Student: The target is a GFA family protein from Enterobacteriaceae: MDIKLSGGCLCGLIRFTAINPVSTHSCSCDKCQKHSGCQTAVWLEFHSADVEWTGEGGIPSLYRSSETSSRAFCPRCGSSMGAIDDAPVTALLSGAFDHNECLIFSPQSHSFQDMKPDWWRKIMPDTAS

The starting antibody Fv, with each chain numbered sequentially, is: VH: QVQLVQSGAEVKKPGSSVKVSCKASGYTFTNGGIHWVRQAPGQGLEWMGWIRPGDDDTQYNEKFKGRVTITADKSTSTAYMELSSLRSEDTAVYYCARFGKGRLYWGQGTTVTVSS VL: DIQMTQSPSSLSASVGDRVTITCKASQNVNNYYAWYQQKPGKAPKSLISSVKNLHSGVPSRFSGSGSGTDFTLTISSLQPEDFATYFCQQFYSIRRTFGQGTKVEIK

Structure prediction before any mutation:
């Protein structure tokens, strides 16, 4: 049974459906921070063929962020949507999903924990609080 | 097939209100938004506002702020536009419109005539 | 608001003529624009969007071109059913705005 998820940008121009998430992870590296504007980002990864862009704006705007990856965003409202890799993986930010409270949105792994700022440990303990 | 069916023509007196309905079929009603657009006789099209039925988010053209209310009833797949304090210049055909299956679909239009 | 300025406001043409209608946006709207056809007493009908997946069911004589601020609708060989008013529209802003319309009349 396929898990079908939906989401989109703040203004609704860019929307998607996605099935069969491959992985969920969080990342605090410099590029993920600049991409999301947050000091950590939670990504759901899909095979790109399993993501359909369903909004009136079609596919999102792309910024080529590396030789193999592009950052996807809504040009109308600025919402960060995800990253599209050439080897064809699409990672979508968990905040872009319409319903993001179920267990598939819980990160299985986290990258660059050593890049967490000092204040993070005081406000966001490493345990479930 | 995406289809939008609107309520019938109305004749109203100045100062009263009108509520136009737009029943949607052929798609999931809560996916995406419904726009309201009007056209006065011999004039162009004028965007009035928009509702996203999934979360009832609305936006209105400032020209109509305070007089227009757009709502949706998910149980009947119907959007509504209510325009209050009617004036003779509000005489127009009122359309609902919705993006689906690659294009914008329009209702058939509702003629509202405001006369004393 | 993003202003959409359409020209000409009207034109007369014969069956078989090539017709070009232009639309200019007051700011860059990227590819987020559309063209509509409206016949008297009828709702507008979607013809063309610059968004790639929107062209099914439109006769091949209709084509759209341009991006950013300058757009055209072309009817390569006008047919009797094409006599109508044509509107451009931007949806780069959620507050949609429309051109004033171009009435295409039979000569």
């Amino acid at each position: 049974m396929d898990i079908k998820l939906s989401g989109g940008c703040l203004c609704g121009l860019i929307r998607f459906t996605a099935i069969n998430p491959v992985s969920t992870h969080s990342c605090s590296c410099d590029k993920c921070q600049k991409h999301s504007g947050c000091q950590t980002a939670v990504w759901l990864e899909f095979h790109s063929a399993d993501v359909e862009w369903t909004g009136e704006g079609g596919i999102p705007s792309l910024y080529r962020s590396s030789e193999t990856s592009s950052r996807a965003f809504c040009p109308r409202c600025g919402s960060s949507m995800g990253a599209i890799d050439d080897a064809p993986v699409t990672a979508l930010l968990s905040g872009a999903f319409d319903h993001n409270e179920c267990l598939i949105f819980s990160p299985q792994s986290h990258s660059f924990q050593d890049m967490k700022p000092d204040w993070w440990r005081k406000i966001m303990p490493d345990t479930a609080s | 097939q995406v289809q939008l069916v609107q309520s019938g023509a109305e004749v109203k007196k100045p100062g009263s209100s009108v509520k136009v309905s737009c029943k949607a079929s052929g798609y999931t009603f809560t996916n995406g938004g419904i726009h309201w657009v009007r056209q006065a006789p011999g004039q162009g099209l004028e965007w009035m506002g928009w509702i996203r039925p999934g979360d009832d988010d609305t936006q209105y053209n400032e020209k109509f702020k305070g007089r227009v209310t757009i709502t949706a009833d998910k149980s009947t797949s119907t959007a509504y536009m209510e325009l209050s304090s009617l004036r003779s210049e509000d005489t127009a055909v009122y359309y609902c419109a919705r993006f689906g299956k690659g294009r914008l679909y329009w209702g058939q239009g509702t003629t509202v005539t405001v006369s004393s | 608001d993003i202003q959409m300025t359409q020209s000409p406001s009207s034109l007369s043409a014969s069956v078989g003529d090539r017709v070009t209608i232009t639309c200019k946006a007051s700011q860059n709207v990227n590819n987020y624009y559309a063209w509509y056809q409206q016949k008297p007493g009828k709702a507008p009908k979607s013809l063309i969007s610059s968004v790639k997946n929107l062209h099914s069911g439109v006769p091949s004589r209709f084509s759209g071109s341009g991006s950013g601020t300058d757009f055209t609708l072309t009817i390569s060989s006008l047919q009797p059913e094409d006599f109508a008013t044509y509107f451009c529209q931007q949806f780069y802003s959620i507050r949609r705005t429309f051109g004033q319309g171009t009435k295409v009349e039979i000569k």

Tutor: Every structure and outcome here comes from comparing computed models, not from measurement.

Student: Does predicted binding rise after V to I at LC position 51?

Tutor: No, it falls. LC V51, in CDR-L2, rests against target G57, while the isoleucine variant has no reliable pose. Glycine lets a neighbor come very close, so there may be no room for an extra carbon.

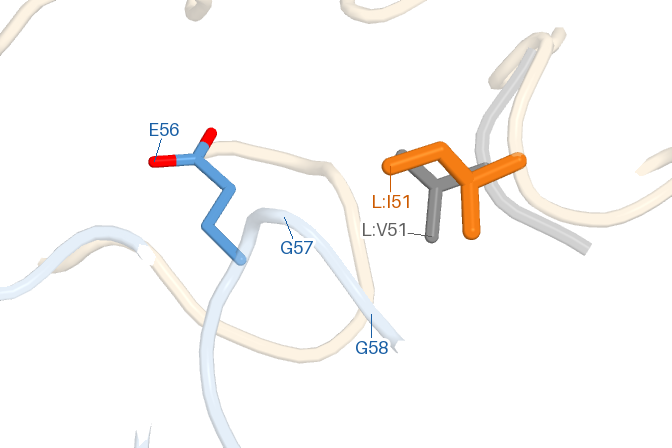
LC V to I at position 51, overlaid on the earlier pose near target E56, G57 and G58, with the old side chain gray, the new orange and target residues blue. Each close-up shows one of several predicted models, with close polar atoms joined by dashes; the description keeps to bonds found in a majority of the models.

Student: True or false: I to Y at LC position 94 would outperform the incumbent.

Tutor: False, it is predicted to underperform. This CDR-L3 isoleucine only grazes target C11 and R76, and with tyrosine the model cannot place the antibody confidently. Such light contacts don't explain the loss.

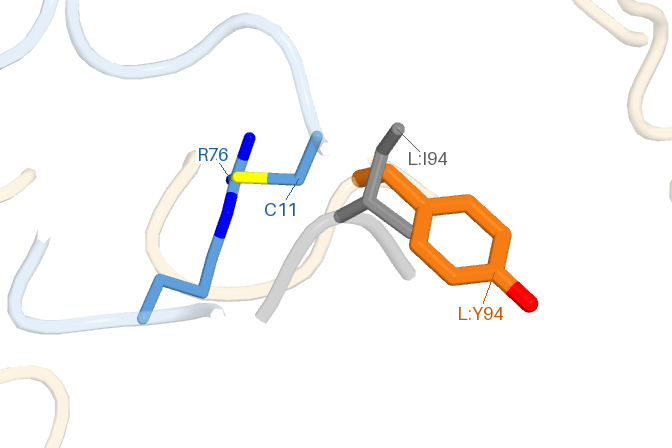
LC I to Y at position 94, with target C11 and R76.

Student: With Y to I at LC position 32 and F to Y at LC position 91, is binding tightened or loosened?

Tutor: Loosened, by the look of the prediction, and the pose becomes uncertain. LC Y32, in CDR-L1, lies against target L13, G57 and P75. LC F91, in CDR-L3, contacts target L13 and E56 and makes a backbone hydrogen bond with target R76. Losing one ring or adding a hydroxyl to the other could spoil the fit around L13.

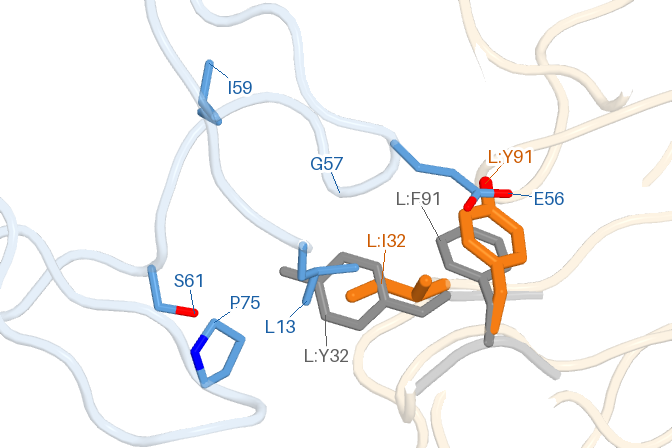
LC Y to I at position 32 and F to Y at position 91, overlaid on the earlier pose near target L13, E56, G57 and P75.

Student: Sort S to N at LC position 93: stronger binder, weaker binder, or no change?

Tutor: Weaker binder, as modelled. This CDR-L3 serine just brushes target R76, and the asparagine variant finds no dependable pose. The loop may need a small residue here.

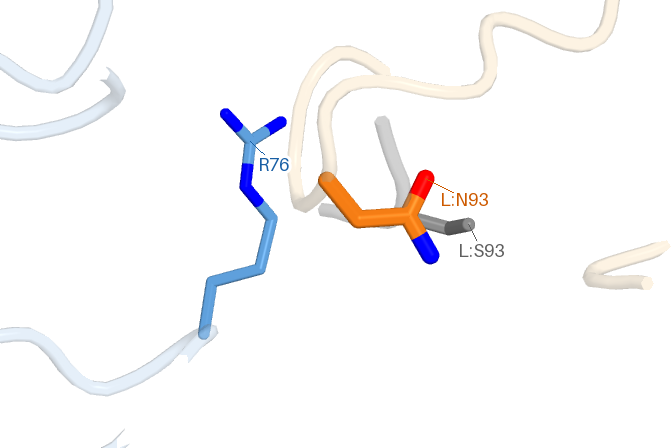
LC S to N at position 93, overlaid on the earlier pose near target R76.

Student: Would I regret ordering S to R at LC position 93?

Tutor: Probably; predicted binding gets worse, again without a clear pose. Arginine would put positive charge near target R76, but neutral asparagine also loses, so size or loop shape is the likelier shared cause.

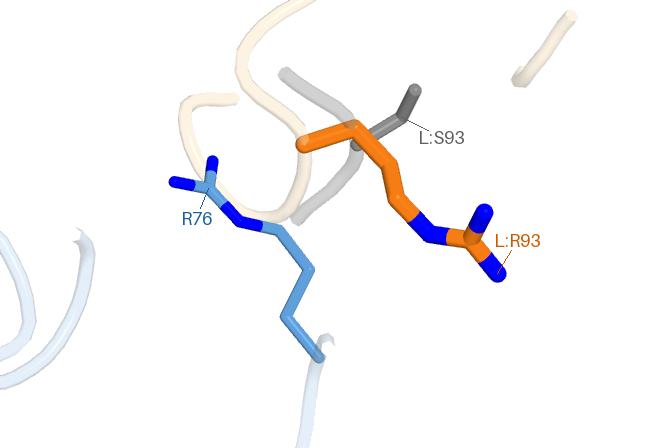
LC S to R at position 93, overlaid on the earlier pose near target R76.

Student: Does F to N at HC position 99, with F to K at LC position 91, compromise binding?

Tutor: Yes, it is expected to. HC F99, in CDR-H3, sits against target G55 and E56, so both phenylalanines flank E56. With polar replacements, no convincing pose remains. Lysine could in principle pair with that glutamate, but the rings' packing may matter more. I can't divide the blame between the mutations.

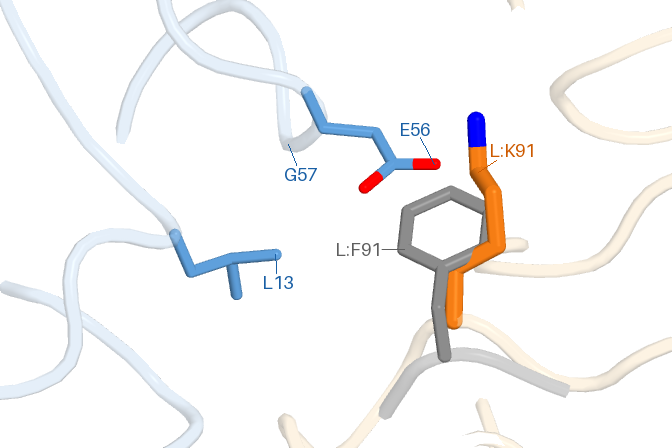
LC F to K at position 91, overlaid on the earlier pose near target L13, E56 and G57.

Student: Does predicted binding rise after G to W at HC position 54 and D to G at HC position 56?

Tutor: Yes, it rises, and this becomes the incumbent. Neither original CDR-H2 residue touches the target consistently. HC W54 now lies against target G12 and R15, while HC G56 still makes no lasting contact. HC W50 and LC I94 also settle against target C11. A broad indole suits both exposed backbone and arginine's flat face, so it plausibly helps, though neither mutation is tested alone.

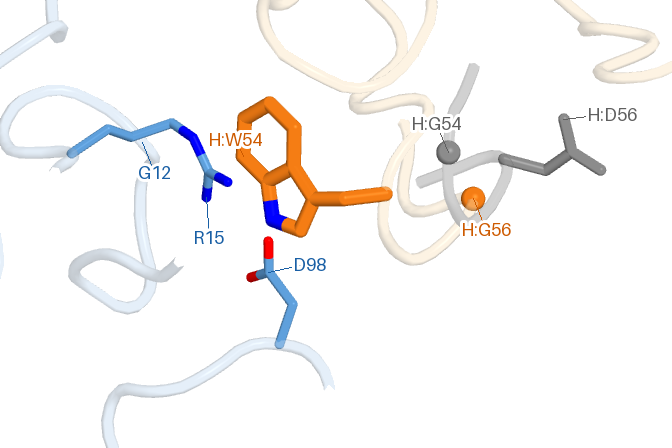
HC G to W at position 54 and D to G at position 56, with target G12, R15 and D98.

Student: True or false: R to Y at HC position 52, with F to Y at HC position 99, would beat the new incumbent.

Tutor: False, it is predicted to do far worse. HC R52, in CDR-H2, hydrogen bonds to the backbone of target L10, and HC F99 covers target G55 and E56. The double tyrosine has no trustworthy pose. It may miss that bond, fail to accommodate a hydroxyl at HC 99, or both.

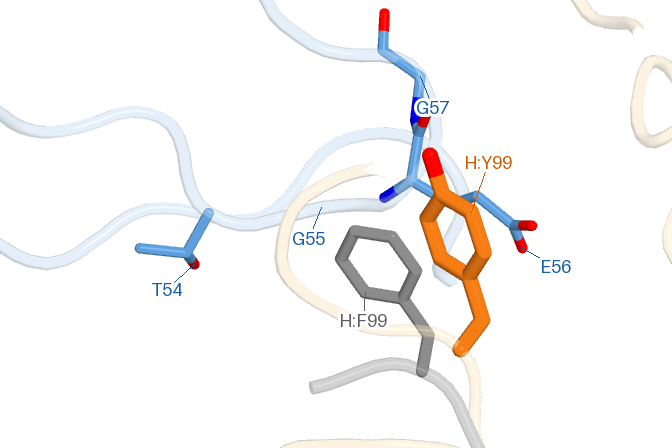
HC F to Y at position 99, overlaid on the earlier pose near target T54, G55, E56 and G57.

Student: With F to R at LC position 91 alone, is binding tightened or loosened?

Tutor: Greatly loosened, going by the model. The ring's contacts with target L13 and E56 give way to an unresolved pose. This isolates the position: despite the nearby glutamate, a flexible, charged side chain seems a poor substitute for a flat hydrophobic one beside leucine.

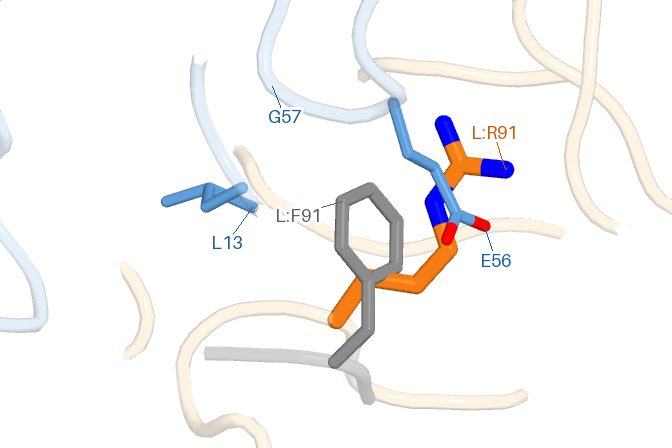
LC F to R at position 91, overlaid on the earlier pose near target L13, E56 and G57.

Student: Which bin for R to L at HC position 52 with F to S at HC position 99: stronger, weaker or unchanged?

Tutor: A much weaker binder in the prediction, with no settled pose. Leucine's side chain cannot hydrogen bond to target L10, and serine offers little surface to target G55 and E56. Either loss could be responsible.

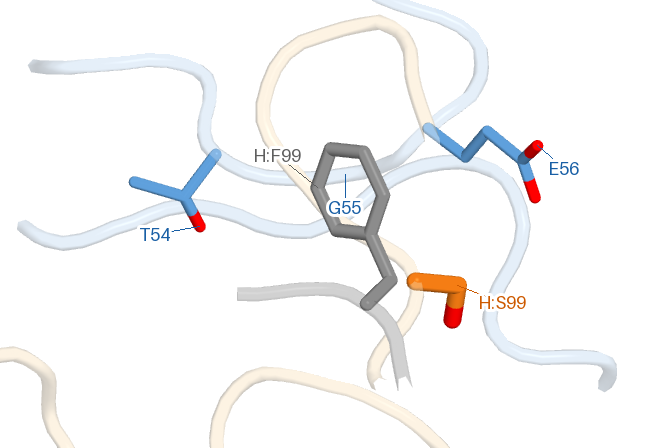
HC F to S at position 99, with target T54, G55 and E56.

Student: Would I regret ordering F to P at LC position 91 with Y to F at LC position 92?

Tutor: Probably; computed binding gets far worse, and the pose is uncertain. Proline removes the ring beside target L13 and E56 and constrains a backbone that hydrogen bonds with target R76. LC Y92 only skims target P75 and R76, so I suspect the proline, without being able to separate the two.

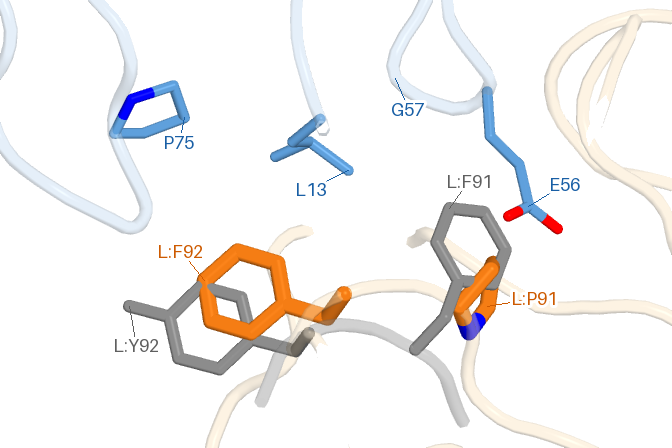
LC F to P at position 91 and Y to F at position 92, overlaid on the earlier pose near target L13, E56, G57 and P75.

Student: Does Y to W at LC position 92 compromise binding relative to the incumbent?

Tutor: No, it's a predicted improvement, and it is carried forward. Where tyrosine skims target P75 and R76, tryptophan presses against them, its larger face probably suiting the proline ring and the long arginine side chain. HC W54 also gains contact with target D98, while LC I94 loses its packing on target R76.

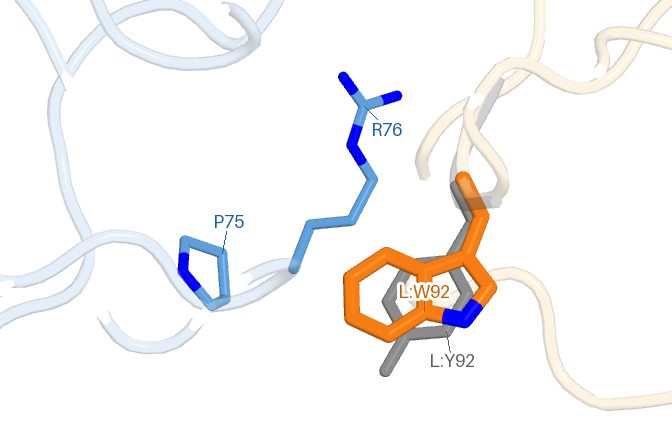
LC Y to W at position 92, with target P75 and R76.

Student: Does predicted binding rise after N to E at HC position 31 and R to T at LC position 95?

Tutor: Yes, it rises, giving a new incumbent. HC N31, in CDR-H1, only brushes target S6, R15 and T17, whereas glutamate forms a salt bridge with target K4. LC 95 has no stable contact before or after. Elsewhere, HC H35 gains a hydrogen bond to target E56, and target G12 trades HC W54 for HC W50. LC R96, the salt bridge partner of target E56, comes close to the like-charged target R76. The new charge pair is an appealing explanation, but the mutations arrive together.

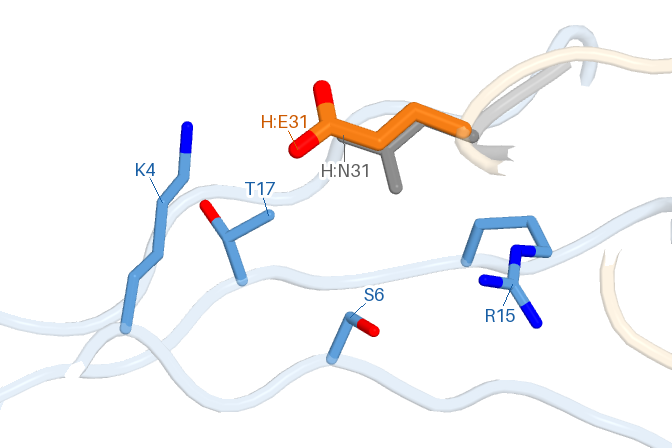
HC N to E at position 31, with target K4, S6, R15 and T17.

Student: True or false: G to A at HC position 33, with F to R at LC position 91, would outperform the incumbent.

Tutor: False, it is predicted to fall far short. HC A33, in CDR-H1, grazes target E56, where glycine has no steady contact. LC R91 hydrogen bonds to the E56 backbone, but the phenylalanine's contacts with target L13 and R76 are gone. HC W50 also leaves target G12. HC E31 gains target T17, HC F99 gains target T54, and LC W92 makes a backbone hydrogen bond with target R76, yet these apparently don't compensate. The arginine is the likely cause, since it also loses badly alone.

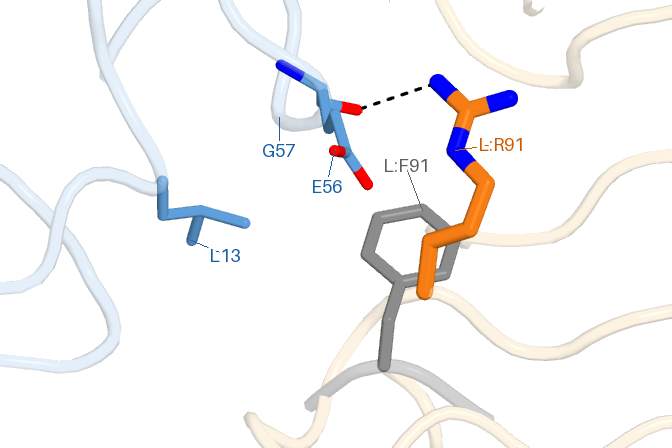
LC F to R at position 91, with target L13, E56 and G57.

Student: Which design is best overall?

Tutor: The one carrying HC E31, W54 and G56 with LC W92 and T95. It is predicted to bind far better than the start, with moderate confidence in its interface: VH: QVQLVQSGAEVKKPGSSVKVSCKASGYTFTEGGIHWVRQAPGQGLEWMGWIRPWDGDTQYNEKFKGRVTITADKSTSTAYMELSSLRSEDTAVYYCARFGKGRLYWGQGTTVTVSS VL: DIQMTQSPSSLSASVGDRVTITCKASQNVNNYYAWYQQKPGKAPKSLISSVKNLHSGVPSRFSGSGSGTDFTLTISSLQPEDFATYFCQQFWSITRTFGQGTKVEIK

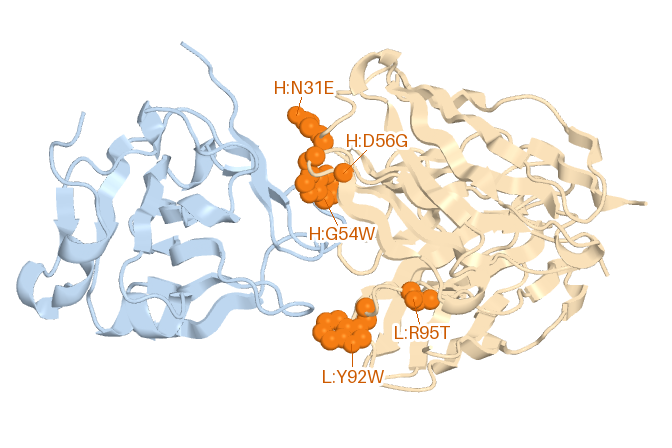
The final complex, with the target pale blue, the binder pale orange and side chains that differ from the start as orange spheres.

Student: What does this target want from a binder?

Tutor: The predictions favor aromatic rings against its loops: LC F91 and Y32 around target L13, HC F99 on target G55 and E56, and HC W50 on target G12. They favor tryptophan at LC 92 for target P75 and R76, and probably at HC 54 for target R15 and D98. The preferred polar partners are LC R96 and HC H35 for target E56, HC R52 for the target L10 backbone, and probably HC E31 for target K4.

They disfavor the larger residues tried at LC 51, 93 and 94. Every variant replacing LC F91 or HC F99 also does worse, though only arginine at LC 91 is tested alone. Above all, they argue against trading that ring for a positive charge just because target E56 is nearby.